# Mutations of a minibinder against Salmonella chorismate mutase

The binder covers a mostly helical surface on the chorismate mutase domain of the monofunctional chorismate mutase from Salmonella typhimurium. Leucine, isoleucine, phenylalanine and alanine make much of this surface nonpolar, with charged residues alongside. The 86-residue binder meets it with three helices.

Target sequence: DSVTSVSLGALLTALNERMLLMKDVAAYKMKHHLPIEDFTREQNVFAEAEEEAKNNGLDPHSITPFIRSLMDASKAIQYRYL

Starting binder: MSALEKLSEAFRAQLREAREAGIDLSEEEYFEPLVDPAEEFVGFLLDKGMSPEAAEKLVRKQLDFLAREDAKKTSPENLNSGKSFD

In silico complex, binder last:
């Protein structure tokens, strides 16, 4: 199957770009004395992700572990650069 | 071999290749825990009959949404709209 060649390249690029971006986001927040965590925004991200999954005919819970892991990793990177 | 197993093998192979080339891939200790959740979700989408291209698009859309949310909080225009900060 070609399942791995197309999806994997785009996925690797997107994940890597996001993680590298978190260094810049942390630097910006530190310079401007902004908090790393924003509970309201995080809840909005979860809600939008679950709605998107539902709109694609999926169980909303199917996307939650992925989004949670992504946000946790992003926050961990940002805290490291404080 | 399942779709998830094929994805995991190819993903880890590309990660090894990037490391051997000396490419700064990301903060590796925080990137590695994303591998299993991402593989599981993409595998789930493929098992539902979604094409690899459609599954990739859905994942990319979520990452783009997160990036847009981050930009809203870090935009200089938002910070310079000072009514809320005083």
């Amino acid at each position: 199957d070609s399942v791995t060649s197309v999806s994997l390249g785009a996925l690797l690029t997107a994940l890597n770009e996001r993680m590298l971006l978190m260094k810049d986001v942390a630097a910006y927040k530190m310079k401007h004395h902004l908090p790393i965590e924003d509970f309201t925004r995080e809840q909005n991200v979860f809600a939008e992700a679950e709605e998107e999954a539902k709109n694609n005919g999926l169980d909303p819970h199917s996307i939650t572990p992925f989004i949670r892991s992504l946000m946790d990793a992003s926050k961990a990177i940002q805290y490291r650069y404080l | 071999m399942s779709a998830l197993e094929k994805l995991s093998e190819a993903f880890r192979a590309q990660l090894r290749e990037a490391r051997e080339a000396g490419i700064d891939l990301s903060e590796e200790e925080y990137f590695e825990p994303l591998v299993d959740p991402a593989e599981e979700f993409v595998g789930f989408l493929l098992d539902k009959g979604m094409s690899p291209e459609a599954a990739e698009k859905l994942v990319r859309k979520q990452l783009d949404f997160l990036a847009r949310e981050d930009a809203k909080k870090t935009s200089p225009e938002n910070l310079n709209s000072g009514k809320s900060f005083d």

All structures and effects on binding are computational predictions, not measurements. Each variant is built on the baseline, the best design up to that point. Residues belong to the binder unless labelled as the target's.

## Y30→M/F31→V

With Y30→M/F31→V, predicted association is on par with the baseline, which is retained. In helix 2, M30 keeps the tyrosine's contacts with target A76 and I77 and exchanges target R80 for A73. F31 rests on target L15, whereas the smaller V31 only grazes target M19. Neither aromatic ring appears essential.

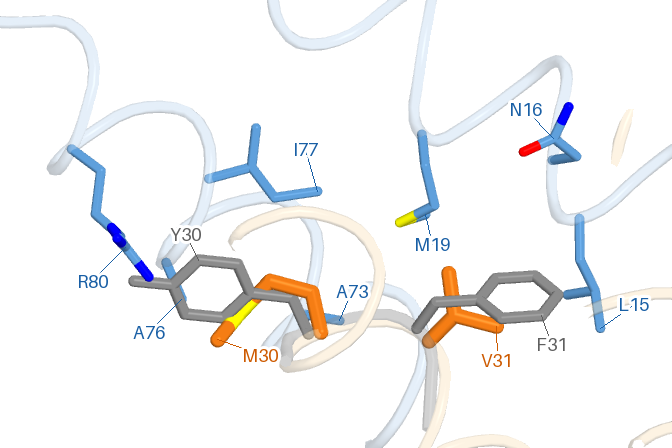
Y30→M/F31→V, with old side chains in gray, new ones in orange, and target residues including L15, M19, A76 and I77 in blue. Only one of the repeated predictions is pictured each time, with dashes for its possible hydrogen bonds; the text counts only contacts that most of the models share.

## K6→H/D70→W

Relative to the baseline, K6→H/D70→W is predicted to disfavor complex formation and is dropped. Position 6 in helix 1 makes little contact in either form. In helix 3, D70 loses its salt bridge to target R18, and the tryptophan lies against target M22, E42 and K75 as the binder shifts. The lost charge pair and added bulk are plausible causes.

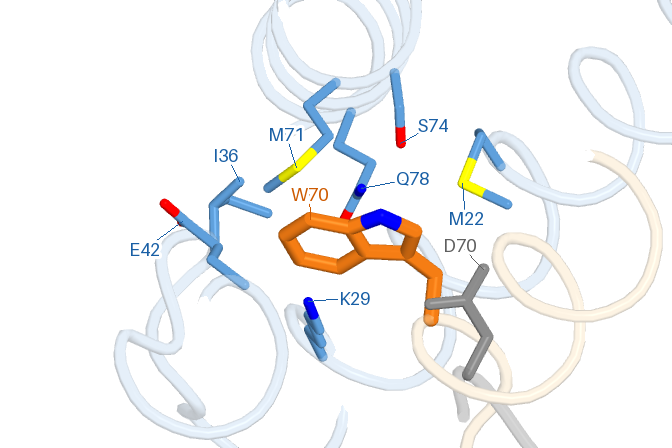
D70→W near target M22, K29, E42 and M71.

## E28→D/K73→Q

Modelled binding improves with E28→D/K73→Q, which becomes the baseline. Loop position 28 has no stable contact before or after. In helix 3, Q73 gives up the lysine's salt bridge to target D38, stays against target R41, and adds contact with target V25 and a hydrogen bond to target K29. A neutral amide may sit better between two basic residues, although the mutations are not tested separately.

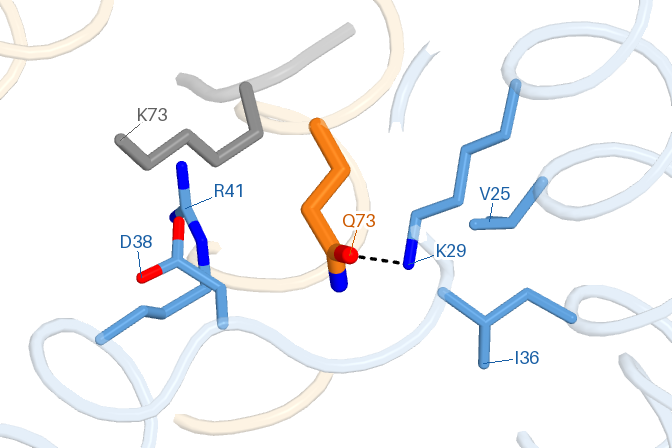
K73→Q among target V25, K29, D38 and R41.

## Y30→W/F41→Y/Q73→K

The set Y30→W/F41→Y/Q73→K greatly underperforms the baseline in predicted binding and is discarded. It enlarges two helix 2 side chains, Y30 on target A76, I77 and R80, and F41 on target I63 and F66. It also removes the amide that bonds to target K29. The variant cannot be placed reliably on the target, so no new contacts show which mutation is responsible.

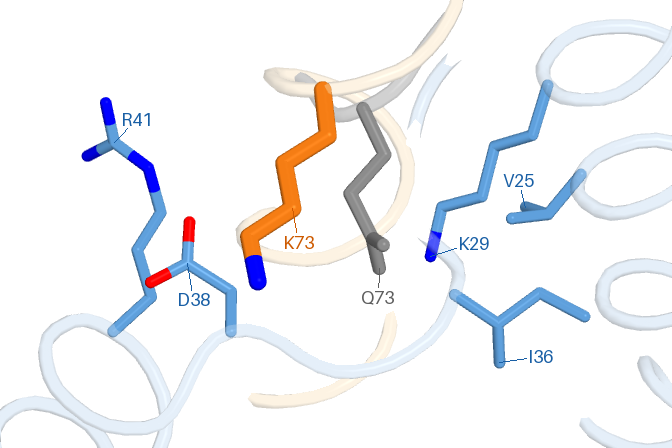
Q73→K with target V25, K29, D38 and R41.

## L25→Q/P37→H/F65→W

The L25→Q/P37→H/F65→W variant is expected to bind less strongly and is not kept. Loop residue 25 loses its contact with target N16, and W65 in helix 3 retains target E48 but leaves target V45. In helix 2, H37 hydrogen-bonds to target S69, the proline's partner, and also reaches target P65 and F66. The binder shifts, and the lost packing may outweigh these additions.

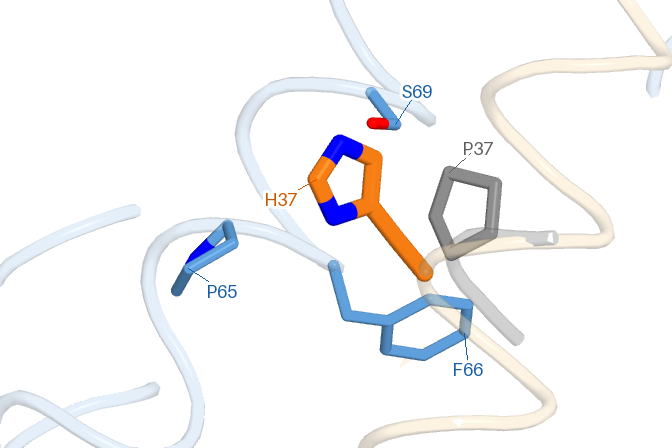
P37→H beside target P65, F66 and S69.

## E27→L/F41→Y/E56→K

For E27→L/F41→Y/E56→K, computed association is disfavored, so the baseline stands. Loop residue 27 trades a salt bridge to target R80 and a hydrogen bond to target Y81 for packing against target K23, I77 and Y81. Y41 keeps the phenylalanine's partners, while K56 in helix 3 stays on target S7 and adds target A10. Losing the loop's polar bonds may contribute.

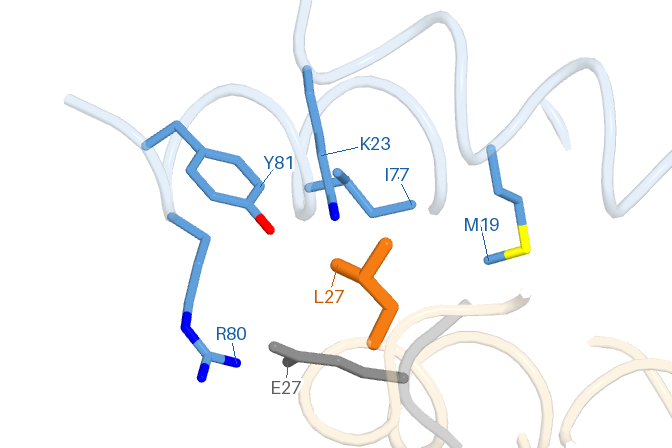
E27→L with target K23, I77, R80 and Y81.

## I23→E/L34→Q

I23→E/L34→Q seems to leave modelled complex formation unaffected and is not adopted. Loop position 23 has no steady partner either way. In helix 2, Q34 retains the leucine's contacts with target M19, L70 and A73 and exchanges target S69 for L15. Glutamine's methylene groups may replace part of the leucine's packing.

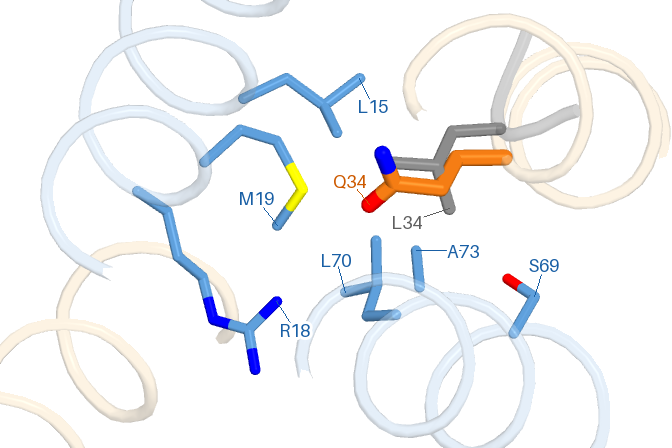
L34→Q among target L15, M19, L70 and A73.

## P37→K/F44→Y/E56→I/L63→V

Predicted binding improves greatly with P37→K/F44→Y/E56→I/L63→V, and all four mutations enter the baseline. In helix 2, positions 37 and 44 keep their respective partners, target S69 and S62.

The larger contact changes are in helix 3. I56 gives up the glutamate's hydrogen bond to the backbone of target S7 but extends its packing to target L8 and L11. V63 keeps target A14, L15 and L70 and adds target R18 and F66. A nonpolar residue suits the two leucines near position 56, and the smaller valine may let the helix settle closer, but no single mutation can be credited.

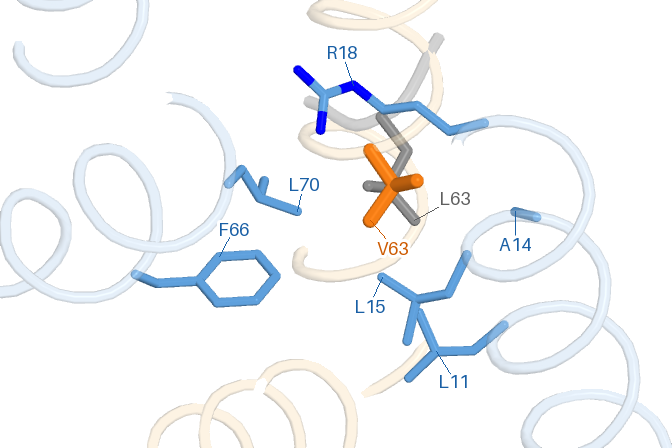
L63→V among target A14, L15, R18, F66 and L70.

## Q14→K/D24→N/L58→F

The set Q14→K/D24→N/L58→F slightly outperforms the baseline in computed binding and replaces it. In helix 1, K14 stays on target L8 and L12, adds target G9, and hydrogen-bonds to target S5. Loop residue 24 goes from a marginal contact to a backbone hydrogen bond with target N16. In helix 3, F58 keeps target E52 and N56, and its larger ring reaches the nonpolar target L58 and I63. Any of these could supply the small gain.

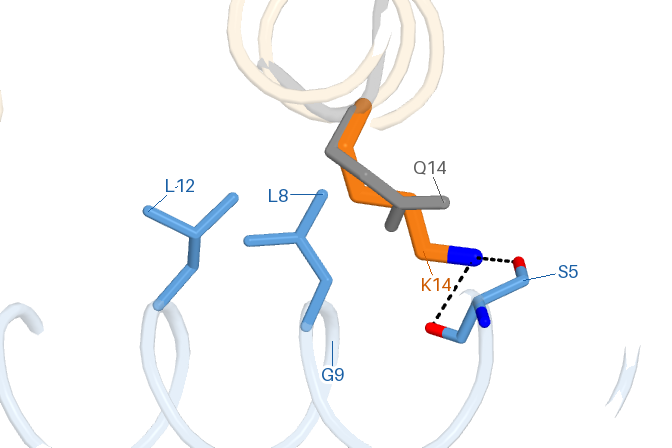
Q14→K beside target S5, L8, G9 and L12.

## L34→Q/R60→K

The L34→Q/R60→K variant is expected to bind about as strongly as the baseline, which stays. Q34 holds target L70 and A73 but loses target M19 and S69. In helix 3, K60 lies on target A10 and L11 as arginine does, and adds target A14. The aliphatic stems of the two basic residues probably serve equally well.

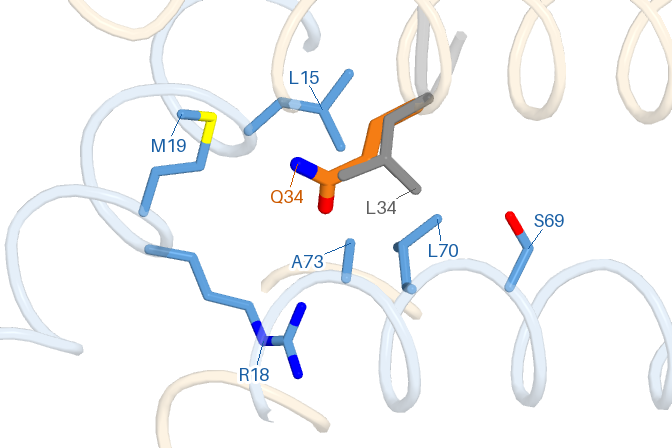
L34→Q with target M19, S69, L70 and A73.

## F41→Y/E69→F

With F41→Y/E69→F, predicted association is level with the baseline, and neither mutation is kept. Y41 gains a hydrogen bond to target S62 but leaves target F66. In helix 3, F69 stays on target V45, losing both a salt bridge to target R41 and a likely repulsion from target E48. These exchanges may cancel. Tyrosine at 41 is tolerated here, so it need not explain the earlier losses.

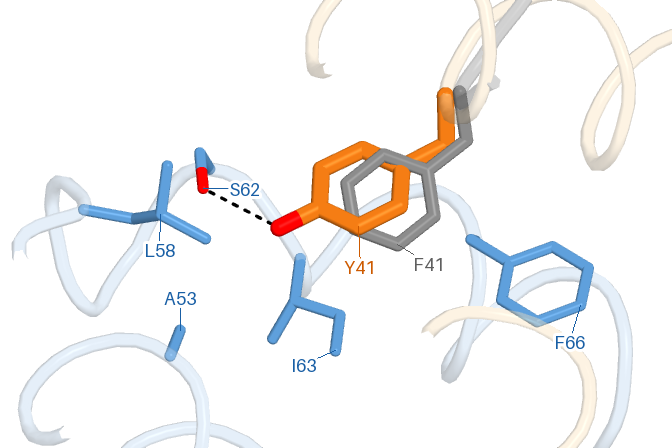
F41→Y near target S62, I63 and F66.

## N24→Y/K57→L/Q62→W/K72→Q

N24→Y/K57→L/Q62→W/K72→Q leaves computed complex formation about the same and is not carried forward. Y24 keeps the backbone bond to target N16 and adds target L20. In helix 3, positions 57 and 72 lose only marginal contacts. W62 spreads beyond target I63 to target E48, A49, E52 and I67, yet this wider coverage brings no evident net benefit.

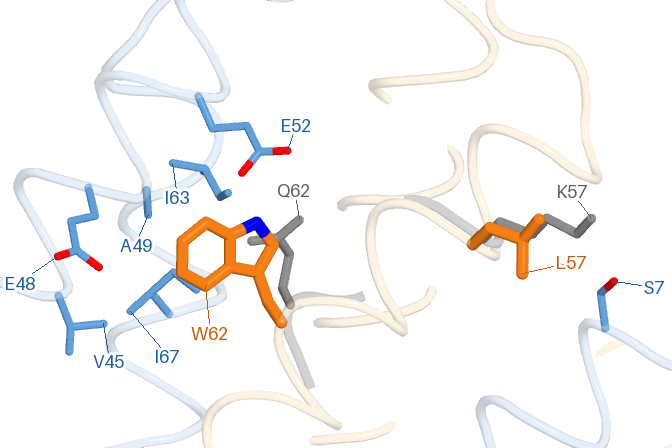
Q62→W/K57→L with target S7, E48, A49, E52, I63 and I67.

## L34→Q/D86→N

Modelled binding holds steady with L34→Q/D86→N, and the baseline is unchanged. Q34 retains target M19, L70 and A73, losing only target S69, while terminal residue 86 has no stable contact in either form. This agrees with the other variants carrying Q34.

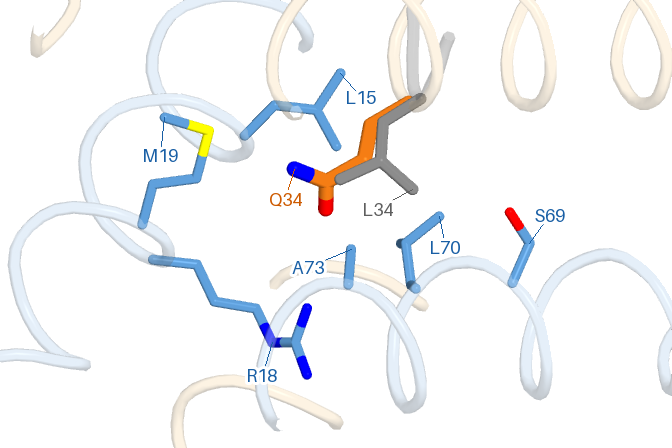
L34→Q beside target M19, S69, L70 and A73.

## L34→F/E69→I/D70→L

The set L34→F/E69→I/D70→L underperforms the baseline in predicted binding and is dropped. F34 gains target L15 and F66 but loses target A73. I69 exchanges the salt bridge to target R41 for a backbone hydrogen bond, and L70 merely brushes target R18 and V45. As with D70→W, loss of the salt bridge to target R18 is a likely contributor, though neither variant isolates it.

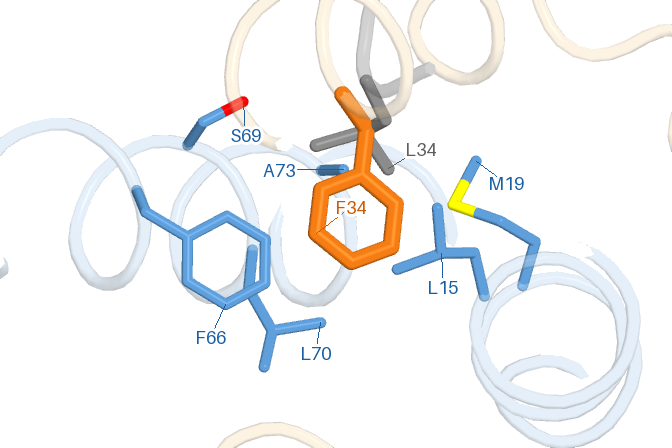
L34→F among target L15, M19, F66 and L70.

## I56→L/F85→N

The I56→L/F85→N variant is predicted to bind slightly less strongly and is not kept. L56 still meets target S7 and L8 but misses target L11. Loop residue 85, previously without a steady partner, forms a backbone hydrogen bond with target T40. Isoleucine's branching may fit the target's leucine pair better, with the new bond failing to compensate.

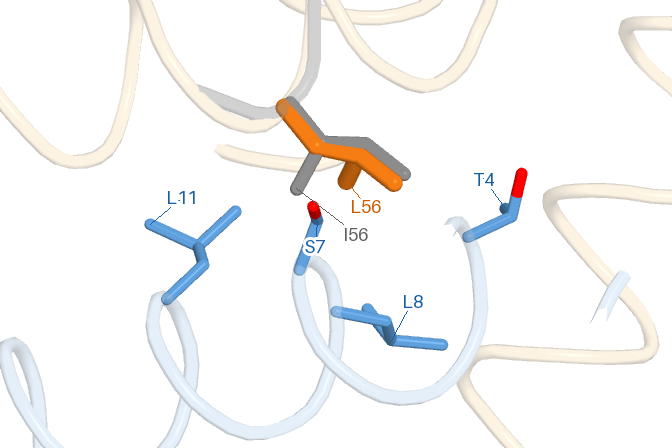
I56→L beside target T4, S7, L8 and L11.

## L25→M/A38→M/R60→I

For L25→M/A38→M/R60→I, computed association matches the baseline, which is retained. M25 turns a glancing contact with target N16 into packing against target L12 and N16. In helix 2, M38 keeps target F66 and adds target L11 and L15, while I60 keeps the arginine's partners, target A10 and L11. Helix 1 loses some contact with target L12, which may offset the added packing.

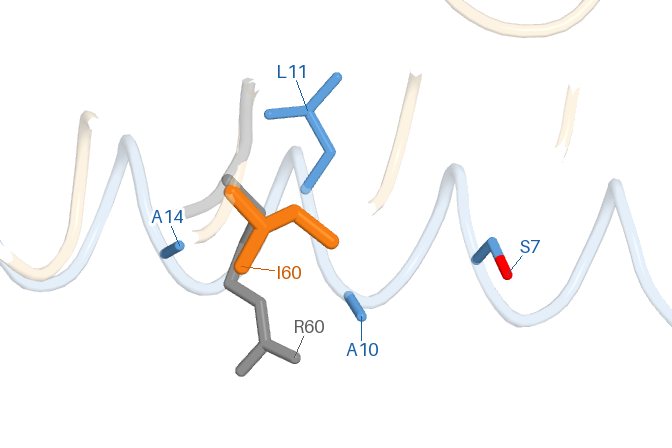
R60→I near target S7, A10, L11 and A14.

## Final design

The best design carries Q14→K/D24→N/E28→D/P37→K/F44→Y/E56→I/L58→F/L63→V/K73→Q. Its predicted binding is far better than that of the starting binder, and its interface is modelled with confidence.

Final sequence: MSALEKLSEAFRAKLREAREAGINLSEDEYFEPLVDKAEEFVGYLLDKGMSPEAAIKFVRKQVDFLAREDAKQTSPENLNSGKSFD

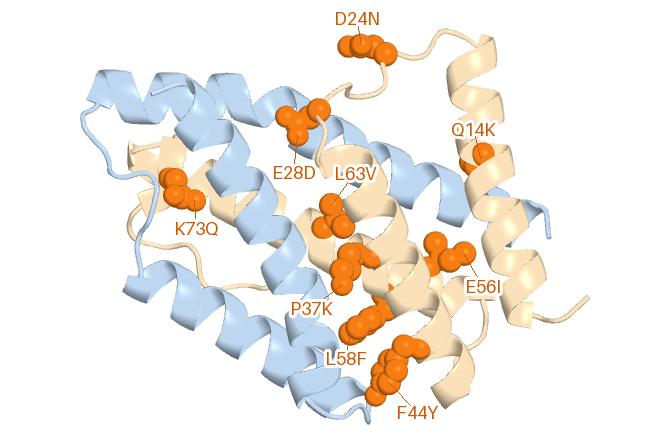
The final complex, with the target in pale blue, the binder in pale orange, and side chains that differ from the start as orange spheres.

## What the target favors

The predictions favor a nonpolar core. F11, I56, V59 and V63 together cover target L8, L11, L12 and L15, while F41 and F58 place rings on the patch formed by target L58, I63 and F66. L34 and L66 both meet target L70. The largest gain includes β-branched residues at 56 and 63, although mutations made together leave individual contributions uncertain.

Around this core, the predictions favor matched polar groups: an acid at 70 for target R18, a neutral amide at 73 near target K29 and R41, lysine at 14 for target S5, and acidic loop residues near target R80.

Positions 34 and 60 tolerate some variation, and extra bulk at 38 or 62 brings no predicted gain in the combinations tried. The changes to avoid, each seen only alongside other mutations, are nonpolar replacements for D70 or E27, the Y30→W/F41→Y/Q73→K and L25→Q/P37→H/F65→W sets, and, more mildly, leucine at 56.